# Side-chain swaps in a minibinder against a hemerythrin domain-containing protein

The target is a hemerythrin domain-containing protein from Alphaproteobacteria.

Target sequence: MPIRKVYWSDKLSTELCTLDKDHQNLIEAFNDFVQAIHDEQSTDRLCDMFQDMIDEILRHFAFEEKMMKNIQFTGYLKHKQHHETLAKDASEVLEELRNSDSPKDTLASANFLRALVLKHMVEQDLEIKEYILQGL

Starting binder: SLSAAQLKQFGDKLIDKLAVKNGLSDDEYKKLKKQAREAIAEVIRKAKKALGIPPDAPDGDVVFDEATTQRLMKLVAANVIYIMLIVLAARN

Backbone model:
Amino acid sequence: MPIRKVYWSDKLSTELCTLDKDHQNLIEAFNDFVQAIHDEQSTDRLCDMFQDMIDEILRHFAFEEKMMKNIQFTGYLKHKQHHETLAKDASEVLEELRNSDSPKDTLASANFLRALVLKHMVEQDLEIKEYILQGL
Amino acid sequence: SLSAAQLKQFGDKLIDKLAVKNGLSDDEYKKLKKQAREAIAEVIRKAKKALGIPPDAPDGDVVFDEATTQRLMKLVAANVIYIMLIVLAARN
Repeated sequence: MPIRKVYWSDKLSTELCTLDKDHQNLIEAFNDFVQAIHDEQSTDRLCDMFQDMIDEILRHFAFEEKMMKNIQFTGYLKHKQHHETLAKDASEVLEELRNSDSPKDTLASANFLRALVLKHMVEQDLEIKEYILQGL
Repeated sequence: SLSAAQLKQFGDKLIDKLAVKNGLSDDEYKKLKKQAREAIAEVIRKAKKALGIPPDAPDGDVVFDEATTQRLMKLVAANVIYIMLIVLAARN
């Protein structure tokens, strides 16, 4: 099935402007990857782009874990474990891409991973927002 | 009820309070202040848009009702506090 680009809408907003910017950047990176597949760029190039996207996601997760630990957020362990699951899933998609005869066949797996990562980020950020608001 | 200008002033005071409370370096303070002021401006811009207020209306002339003021104060504080947490997390 064809995978289309995903566009930002205000329905995705967390009302935390910095988080919304990070989510917009992730959406843009995924759209660039989809375009590169449609442009039939080499598997090596596509793997490099996907690895860069994974690295950015992992850097974001590590940053959130440090923040959650510093404020003694009660959901810290749950979110850390979910980050580890998503990192494993990302590695599996990259390996699928690296071994694929047709990179377009990886689009469904990559889009599913993107949806899981974005859903996790929105849900986690709402929990952090609620935690901050309860302290006010 | 507060004006948009008064909401920005509330945000500035919170930025300074958190910077002192957490012992921010000069570089950390500049990062917090820049990013938090951008987030506060965005909160106010969205509030003006939702109420049909022109984006170029002077902030001193834009006064929000009590319910809107309370919601906007919470959003301003949440954004400032979240950026403060980002600044603290970047120390390591």

Every structure and outcome here reflects how a prediction model sees the interface, and none comes from an experiment.

## Candidate 1: L75->S and A89->L

Swapping L75->S and A89->L in the starting binder, our first baseline, leaves predicted binding unchanged. Both sit in helix 3. The short serine gives up most of L75's packing against target E15, while L89 keeps alanine's contacts with target F63 and K66 and also reaches M67 and N70. Loss and gain may cancel, or neither may matter much. Neither swap is kept.

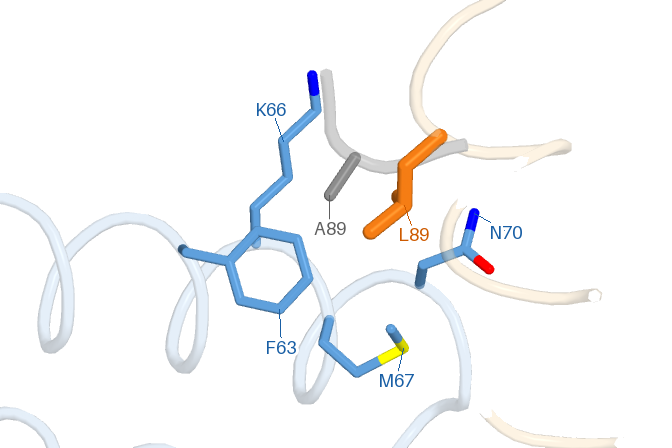
A89->L beside target F63, K66, M67 and N70, with the old side chain gray, the new one orange and target residues blue. In every panel, a dashed line is a polar contact in that particular model; the text goes by what most predictions agree on, which may be fewer bonds.

## Candidate 2: N92->Q

With N92->Q, predicted affinity holds steady. The binder's last residue goes from grazing target K66 to resting against it, while binder A89 loses contact with target F63. The longer amide seems to bring no net benefit, and N92 stays.

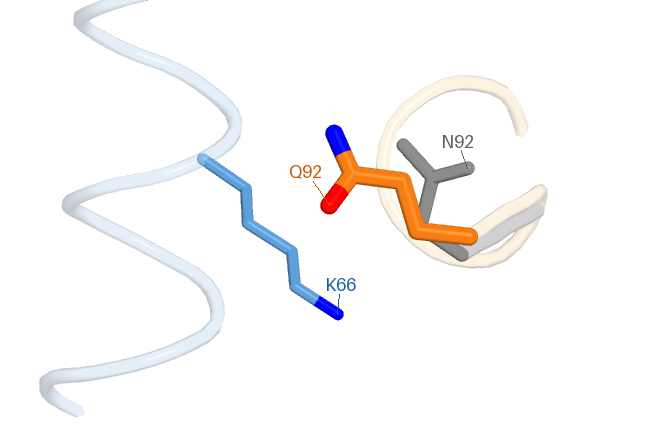
N92->Q next to target K66.

## Candidate 3: N79->W and L85->F

The helix 3 pair N79->W and L85->F is disfavored by the calculation. In the baseline, N79 hydrogen-bonds to the backbone of target E15 and C17 and lies against L16, while binder L85 touches target M67, I71 and I132. The variant cannot be placed reliably, so its contacts are unknown. A bulky indole probably cannot reproduce the amide's hydrogen bonds, but either swap could be responsible, and both are dropped.

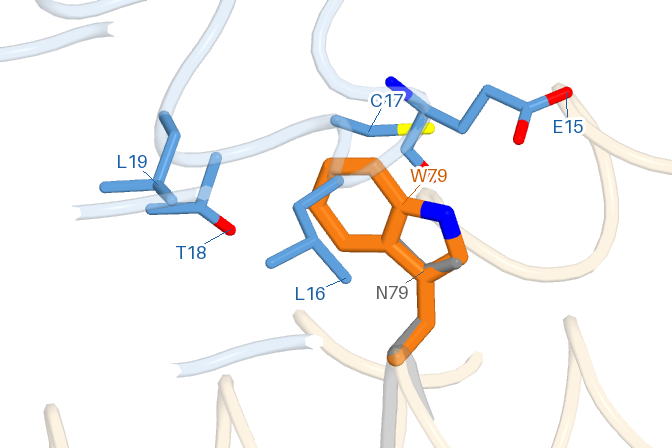
N79->W laid onto the baseline's pose, with target E15, L16, C17, T18 and L19.

## Candidate 4: A39->I and L75->H

After A39->I and L75->H, the modelled interaction gets weaker. Beforehand, A39 in helix 2 touches target C17, and binder L75 touches target E15. No dependable pose emerges for the variant. Branched isoleucine may crowd its site, or histidine may fit poorly where leucine sat. The baseline stands.

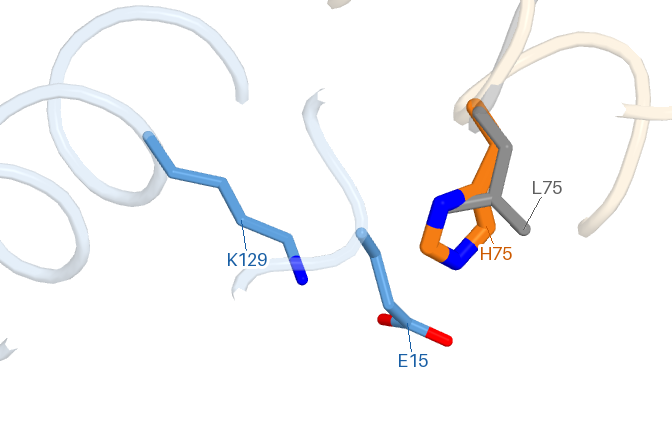
L75->H superimposed on the baseline's pose, near target E15 and K129.

## Candidate 5: D26->K and A39->N

Predicted binding is unchanged by D26->K and A39->N, both in helix 2. Position 26 has no lasting target contact with either charge. N39 keeps the contact with target C17 and adds a hydrogen bond to T18, which binder Y82 now also touches. An extra hydrogen bond need not pay, perhaps because polar groups must give up water to form it. Neither swap is adopted.

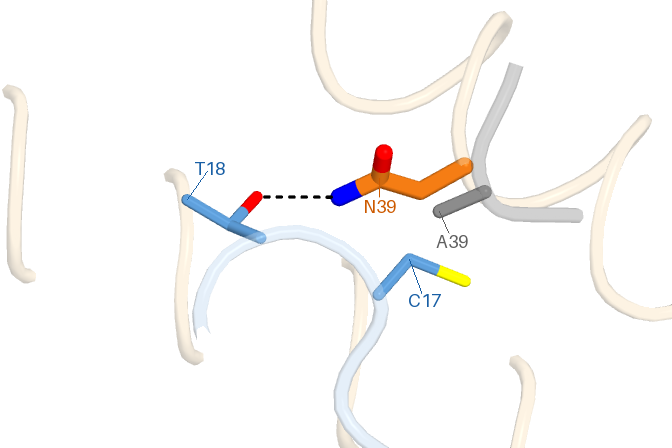
A39->N with target C17 and T18.

## Candidate 6: Y82->W

Predicted affinity falls with the single swap Y82->W. From helix 3, tyrosine nestles among target L16, L19, M67, I128 and I132, a hydrophobic patch well suited to an aromatic ring. With tryptophan, the binder's placement becomes uncertain. The larger ring plausibly does not fit, and Y82 is retained.

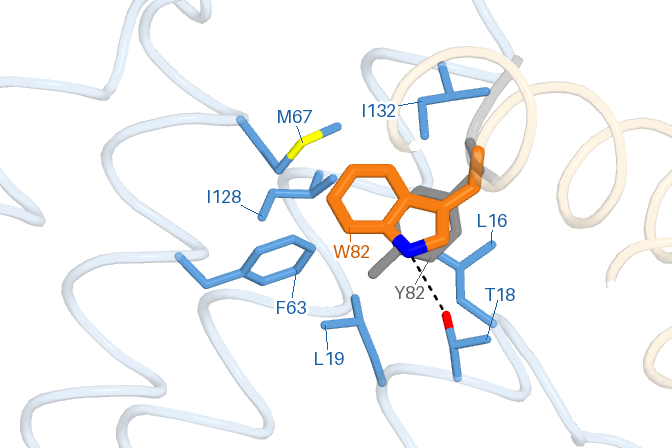
Y82->W among target L16, T18, L19, F63, M67, I128 and I132.

## Candidate 7: K46->S and N79->M

When K46->S is combined with N79->M, predicted binding is sharply reduced. K46 in helix 2 only brushes target S13 and D20, whereas binder N79 bonds to the target backbone. The variant yields no trustworthy pose and is discarded. Methionine, like tryptophan, lacks asparagine's side-chain amide, so lost hydrogen bonds are a reasonable explanation, although neither candidate isolates position 79.

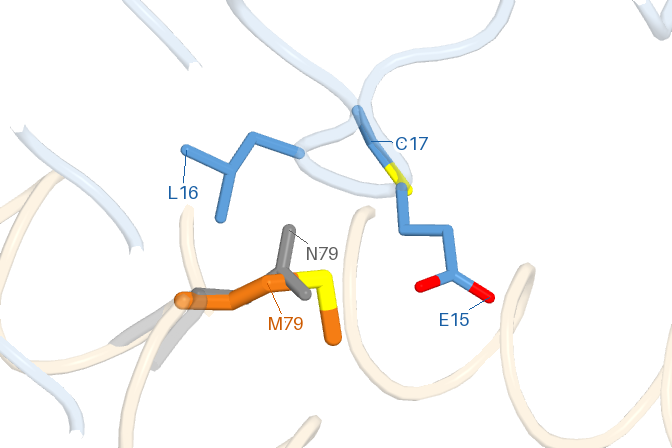
N79->M laid onto the baseline's pose, beside target E15, L16 and C17.

## Candidate 8: A77->K and Y82->L

Together, A77->K and Y82->L make the modelled interaction weaker. In the baseline, A77 in helix 3 touches target L136 and binder Y82 occupies the hydrophobic patch; the new contacts cannot be read with confidence. Leucine may underfill a space that tryptophan overfills, though the lysine could also contribute. Both swaps are set aside.

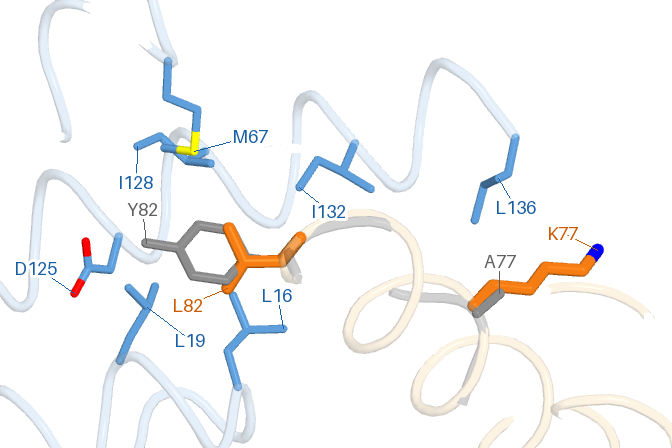
Y82->L and A77->K with target L16, L19, M67, D125, I128, I132 and L136.

## Candidate 9: A78->Y and N92->D

With A78->Y and N92->D, predicted affinity falls. A78 in helix 3 lies just within reach of target L16, I132 and L133, and binder N92 grazes target K66. Tyrosine may be too large for the gap around alanine, but without a reliable pose or separate swaps this remains a guess. The baseline is kept.

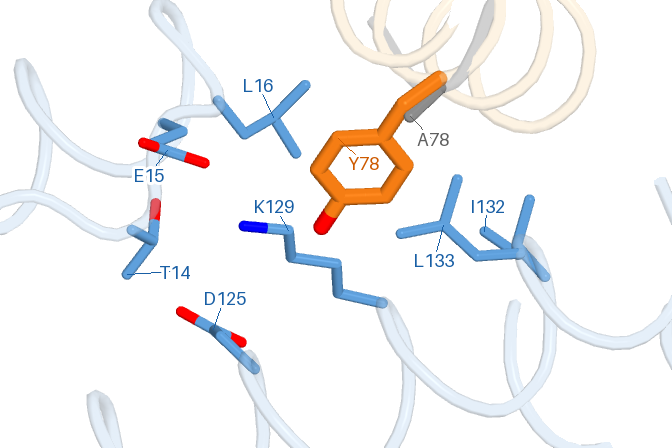
A78->Y amid target T14, E15, L16, D125, K129, I132 and L133.

## Candidate 10: A77->R and I81->R

With A77->R and I81->R in helix 3, predicted affinity rises greatly. A77 touched target L136, but R77 has no steady partner on the target. I81 lay against target I132 and L136; R81 still packs against L136 and now hydrogen-bonds to its backbone. Elsewhere, binder Y82 gains contact with target T18, while binder L85 and A89 lose packing against target I71 and K66, respectively.

Arginine offers a nonpolar stem for packing and a charged tip that donates hydrogen bonds, which may suit L136 at the end of the target chain. The contacts point to R81, although the swaps are not separated. Both enter the new baseline.

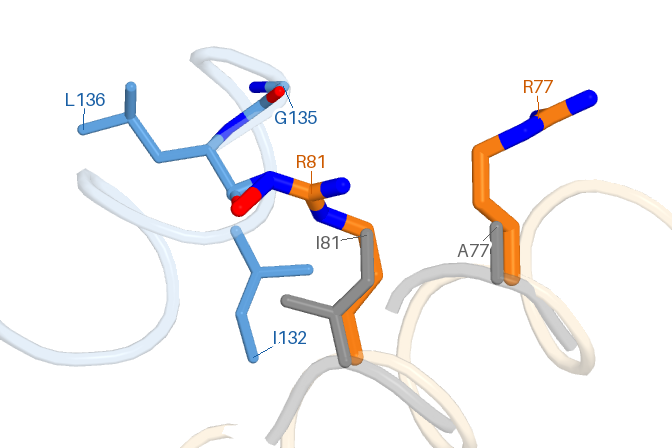
I81->R and A77->R near target I132, G135 and L136.

## Candidate 11: A39->D

On this baseline, A39->D is favored by the calculation. Alanine here only skims target C17. Aspartate packs against it and hydrogen-bonds to both the backbone and the side chain of target T18, and binder Q35 gains a hydrogen bond to T18 too.

A carboxylate can accept bonds from a backbone NH and a hydroxyl at once. That may explain its advantage over asparagine, which made no backbone bond, and isoleucine, whose side chain cannot hydrogen-bond, though both were tried with other swaps on the earlier baseline. D39 is carried forward.

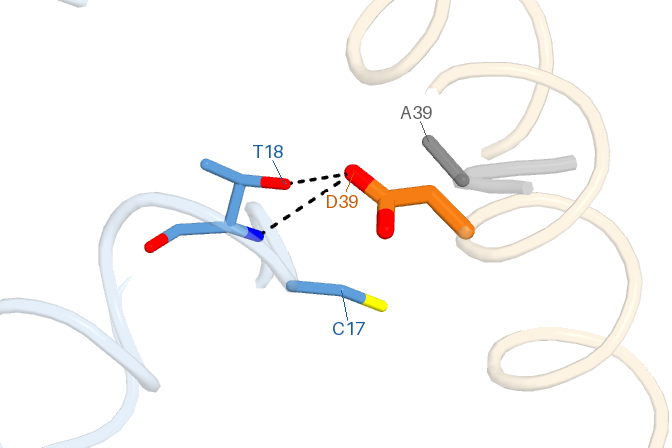
A39->D beside target C17 and T18.

## Candidate 12: K21->I and L75->Q

Predicted binding is reduced by K21->I and L75->Q. Position 21 in helix 1 loses its faint contact with target L136, Q75 retains little of leucine's packing against target E15, and binder R81 slips off target I132. Serine at 75 gave up similar packing without a net penalty, so that loss alone is an incomplete explanation. Neither swap is kept.

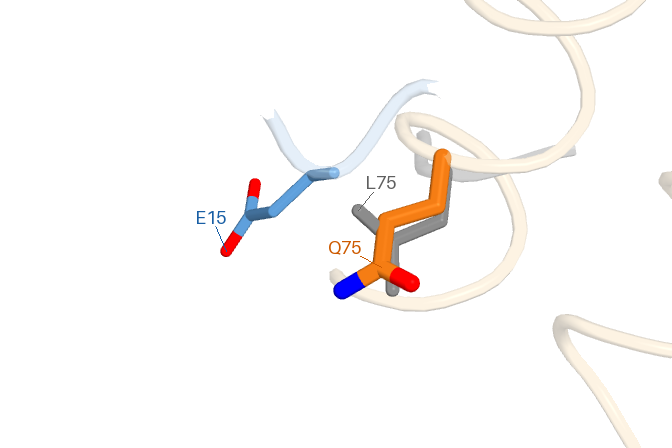
L75->Q next to target E15.

## Candidate 13: Q9->K and V76->I

The swaps Q9->K in helix 1 and V76->I in helix 3 leave the modelled interaction about as strong as before. Neither position holds a target contact before or after, which fits the lack of effect. The baseline stays.

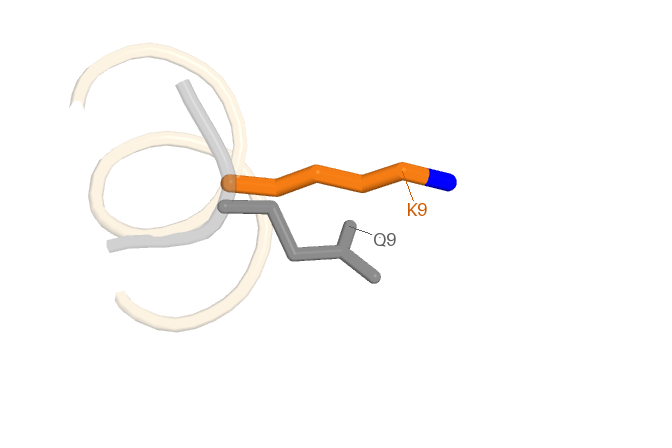
Q9->K, with no target residue close enough to draw.

## Candidate 14: K46->I and A89->F

Predicted affinity stays level with K46->I and A89->F. Position 46 loses a marginal contact with target D20. F89 keeps alanine's packing against target F63 and its backbone hydrogen bond to K66, and adds packing against K66, M67 and N70, while binder R81 loses target I132. As with leucine, extra bulk at 89 brings no evident gain, and the pair is not adopted.

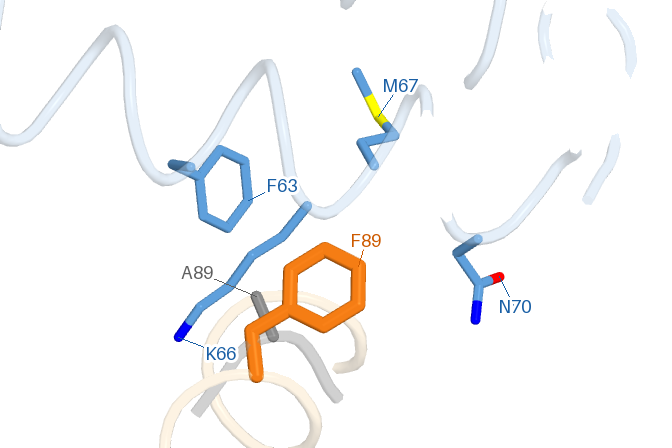
A89->F with target F63, K66, M67 and N70.

## Candidate 15: L85->F

On its own, L85->F leaves predicted binding unchanged. The ring keeps leucine's contact with target M67 and extends to Y131 and L136. The backbone of binder R91 gains a hydrogen bond to target K66, but binder R81 loses target I132, possibly offsetting the gains. L85 stays. This tolerance suggests that N79->W caused the drop in candidate 3, although the baselines differ.

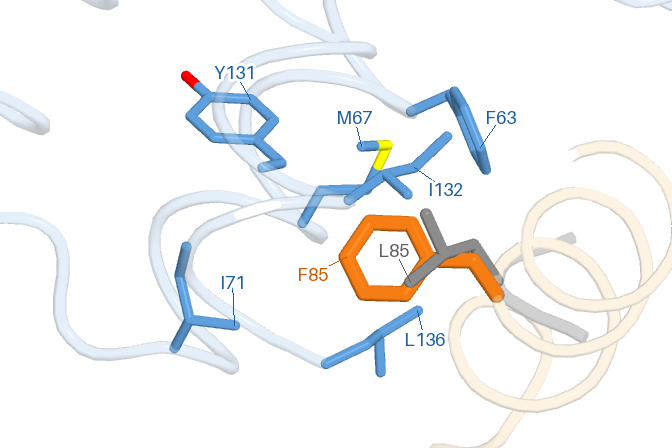
L85->F among target F63, M67, I71, Y131, I132 and L136.

## Candidate 16: K21->I and R81->M

Under K21->I and R81->M, the modelled interaction gets much weaker. Position 21 again loses its light touch on target L136. M81 packs against target I132 and L136 just as R81 does, so packing does not explain the result. K21->I also appears in the milder decline of candidate 12, which suggests, without proving, that arginine's charged tip matters. Both swaps are rejected.

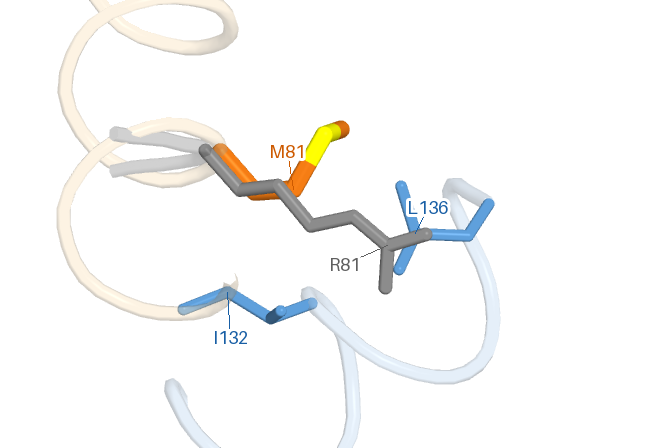
R81->M beside target I132 and L136.

## The final design

The best design is candidate 11, which carries A39->D, A77->R and I81->R. Its predicted binding is greatly improved over the start, and its interface is modelled with confidence.

Final binder: SLSAAQLKQFGDKLIDKLAVKNGLSDDEYKKLKKQAREDIAEVIRKAKKALGIPPDAPDGDVVFDEATTQRLMKLVRANVRYIMLIVLAARN

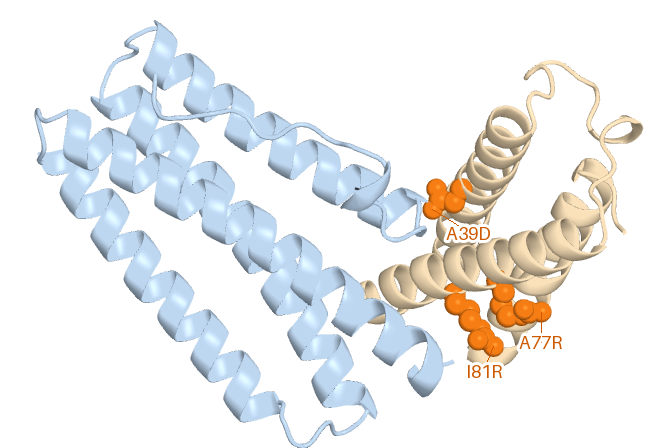
The whole final complex, with the target pale blue, the binder pale orange and side chains that differ from the start as orange spheres.

## What this target wants from a binder

The predictions favor a binder whose helix 3 covers the target's hydrophobic patch, with polar side chains at the edges. At the center, binder position 82 prefers tyrosine to tryptophan and probably to leucine. Nearby, nonpolar L85, I86 and A89 cover target M67 and F63.

Along target E15 to T18, the calculation favors short hydrogen-bonding side chains: asparagine at binder position 79 and aspartate at 39, supported by Q35 and by packing from E42, L75 and I83. Beside target I132 and L136, it favors arginine at 81 over isoleucine or methionine, with the caveat that R81 arrived together with R77.

The predictions argue against nonpolar replacements at 79 or 81, a change of size at 82 and, more tentatively, a large ring at 78, histidine or glutamine at 75, and isoleucine at 21 or 39. Larger side chains at 85, 89 and 92 add contacts without raising predicted affinity.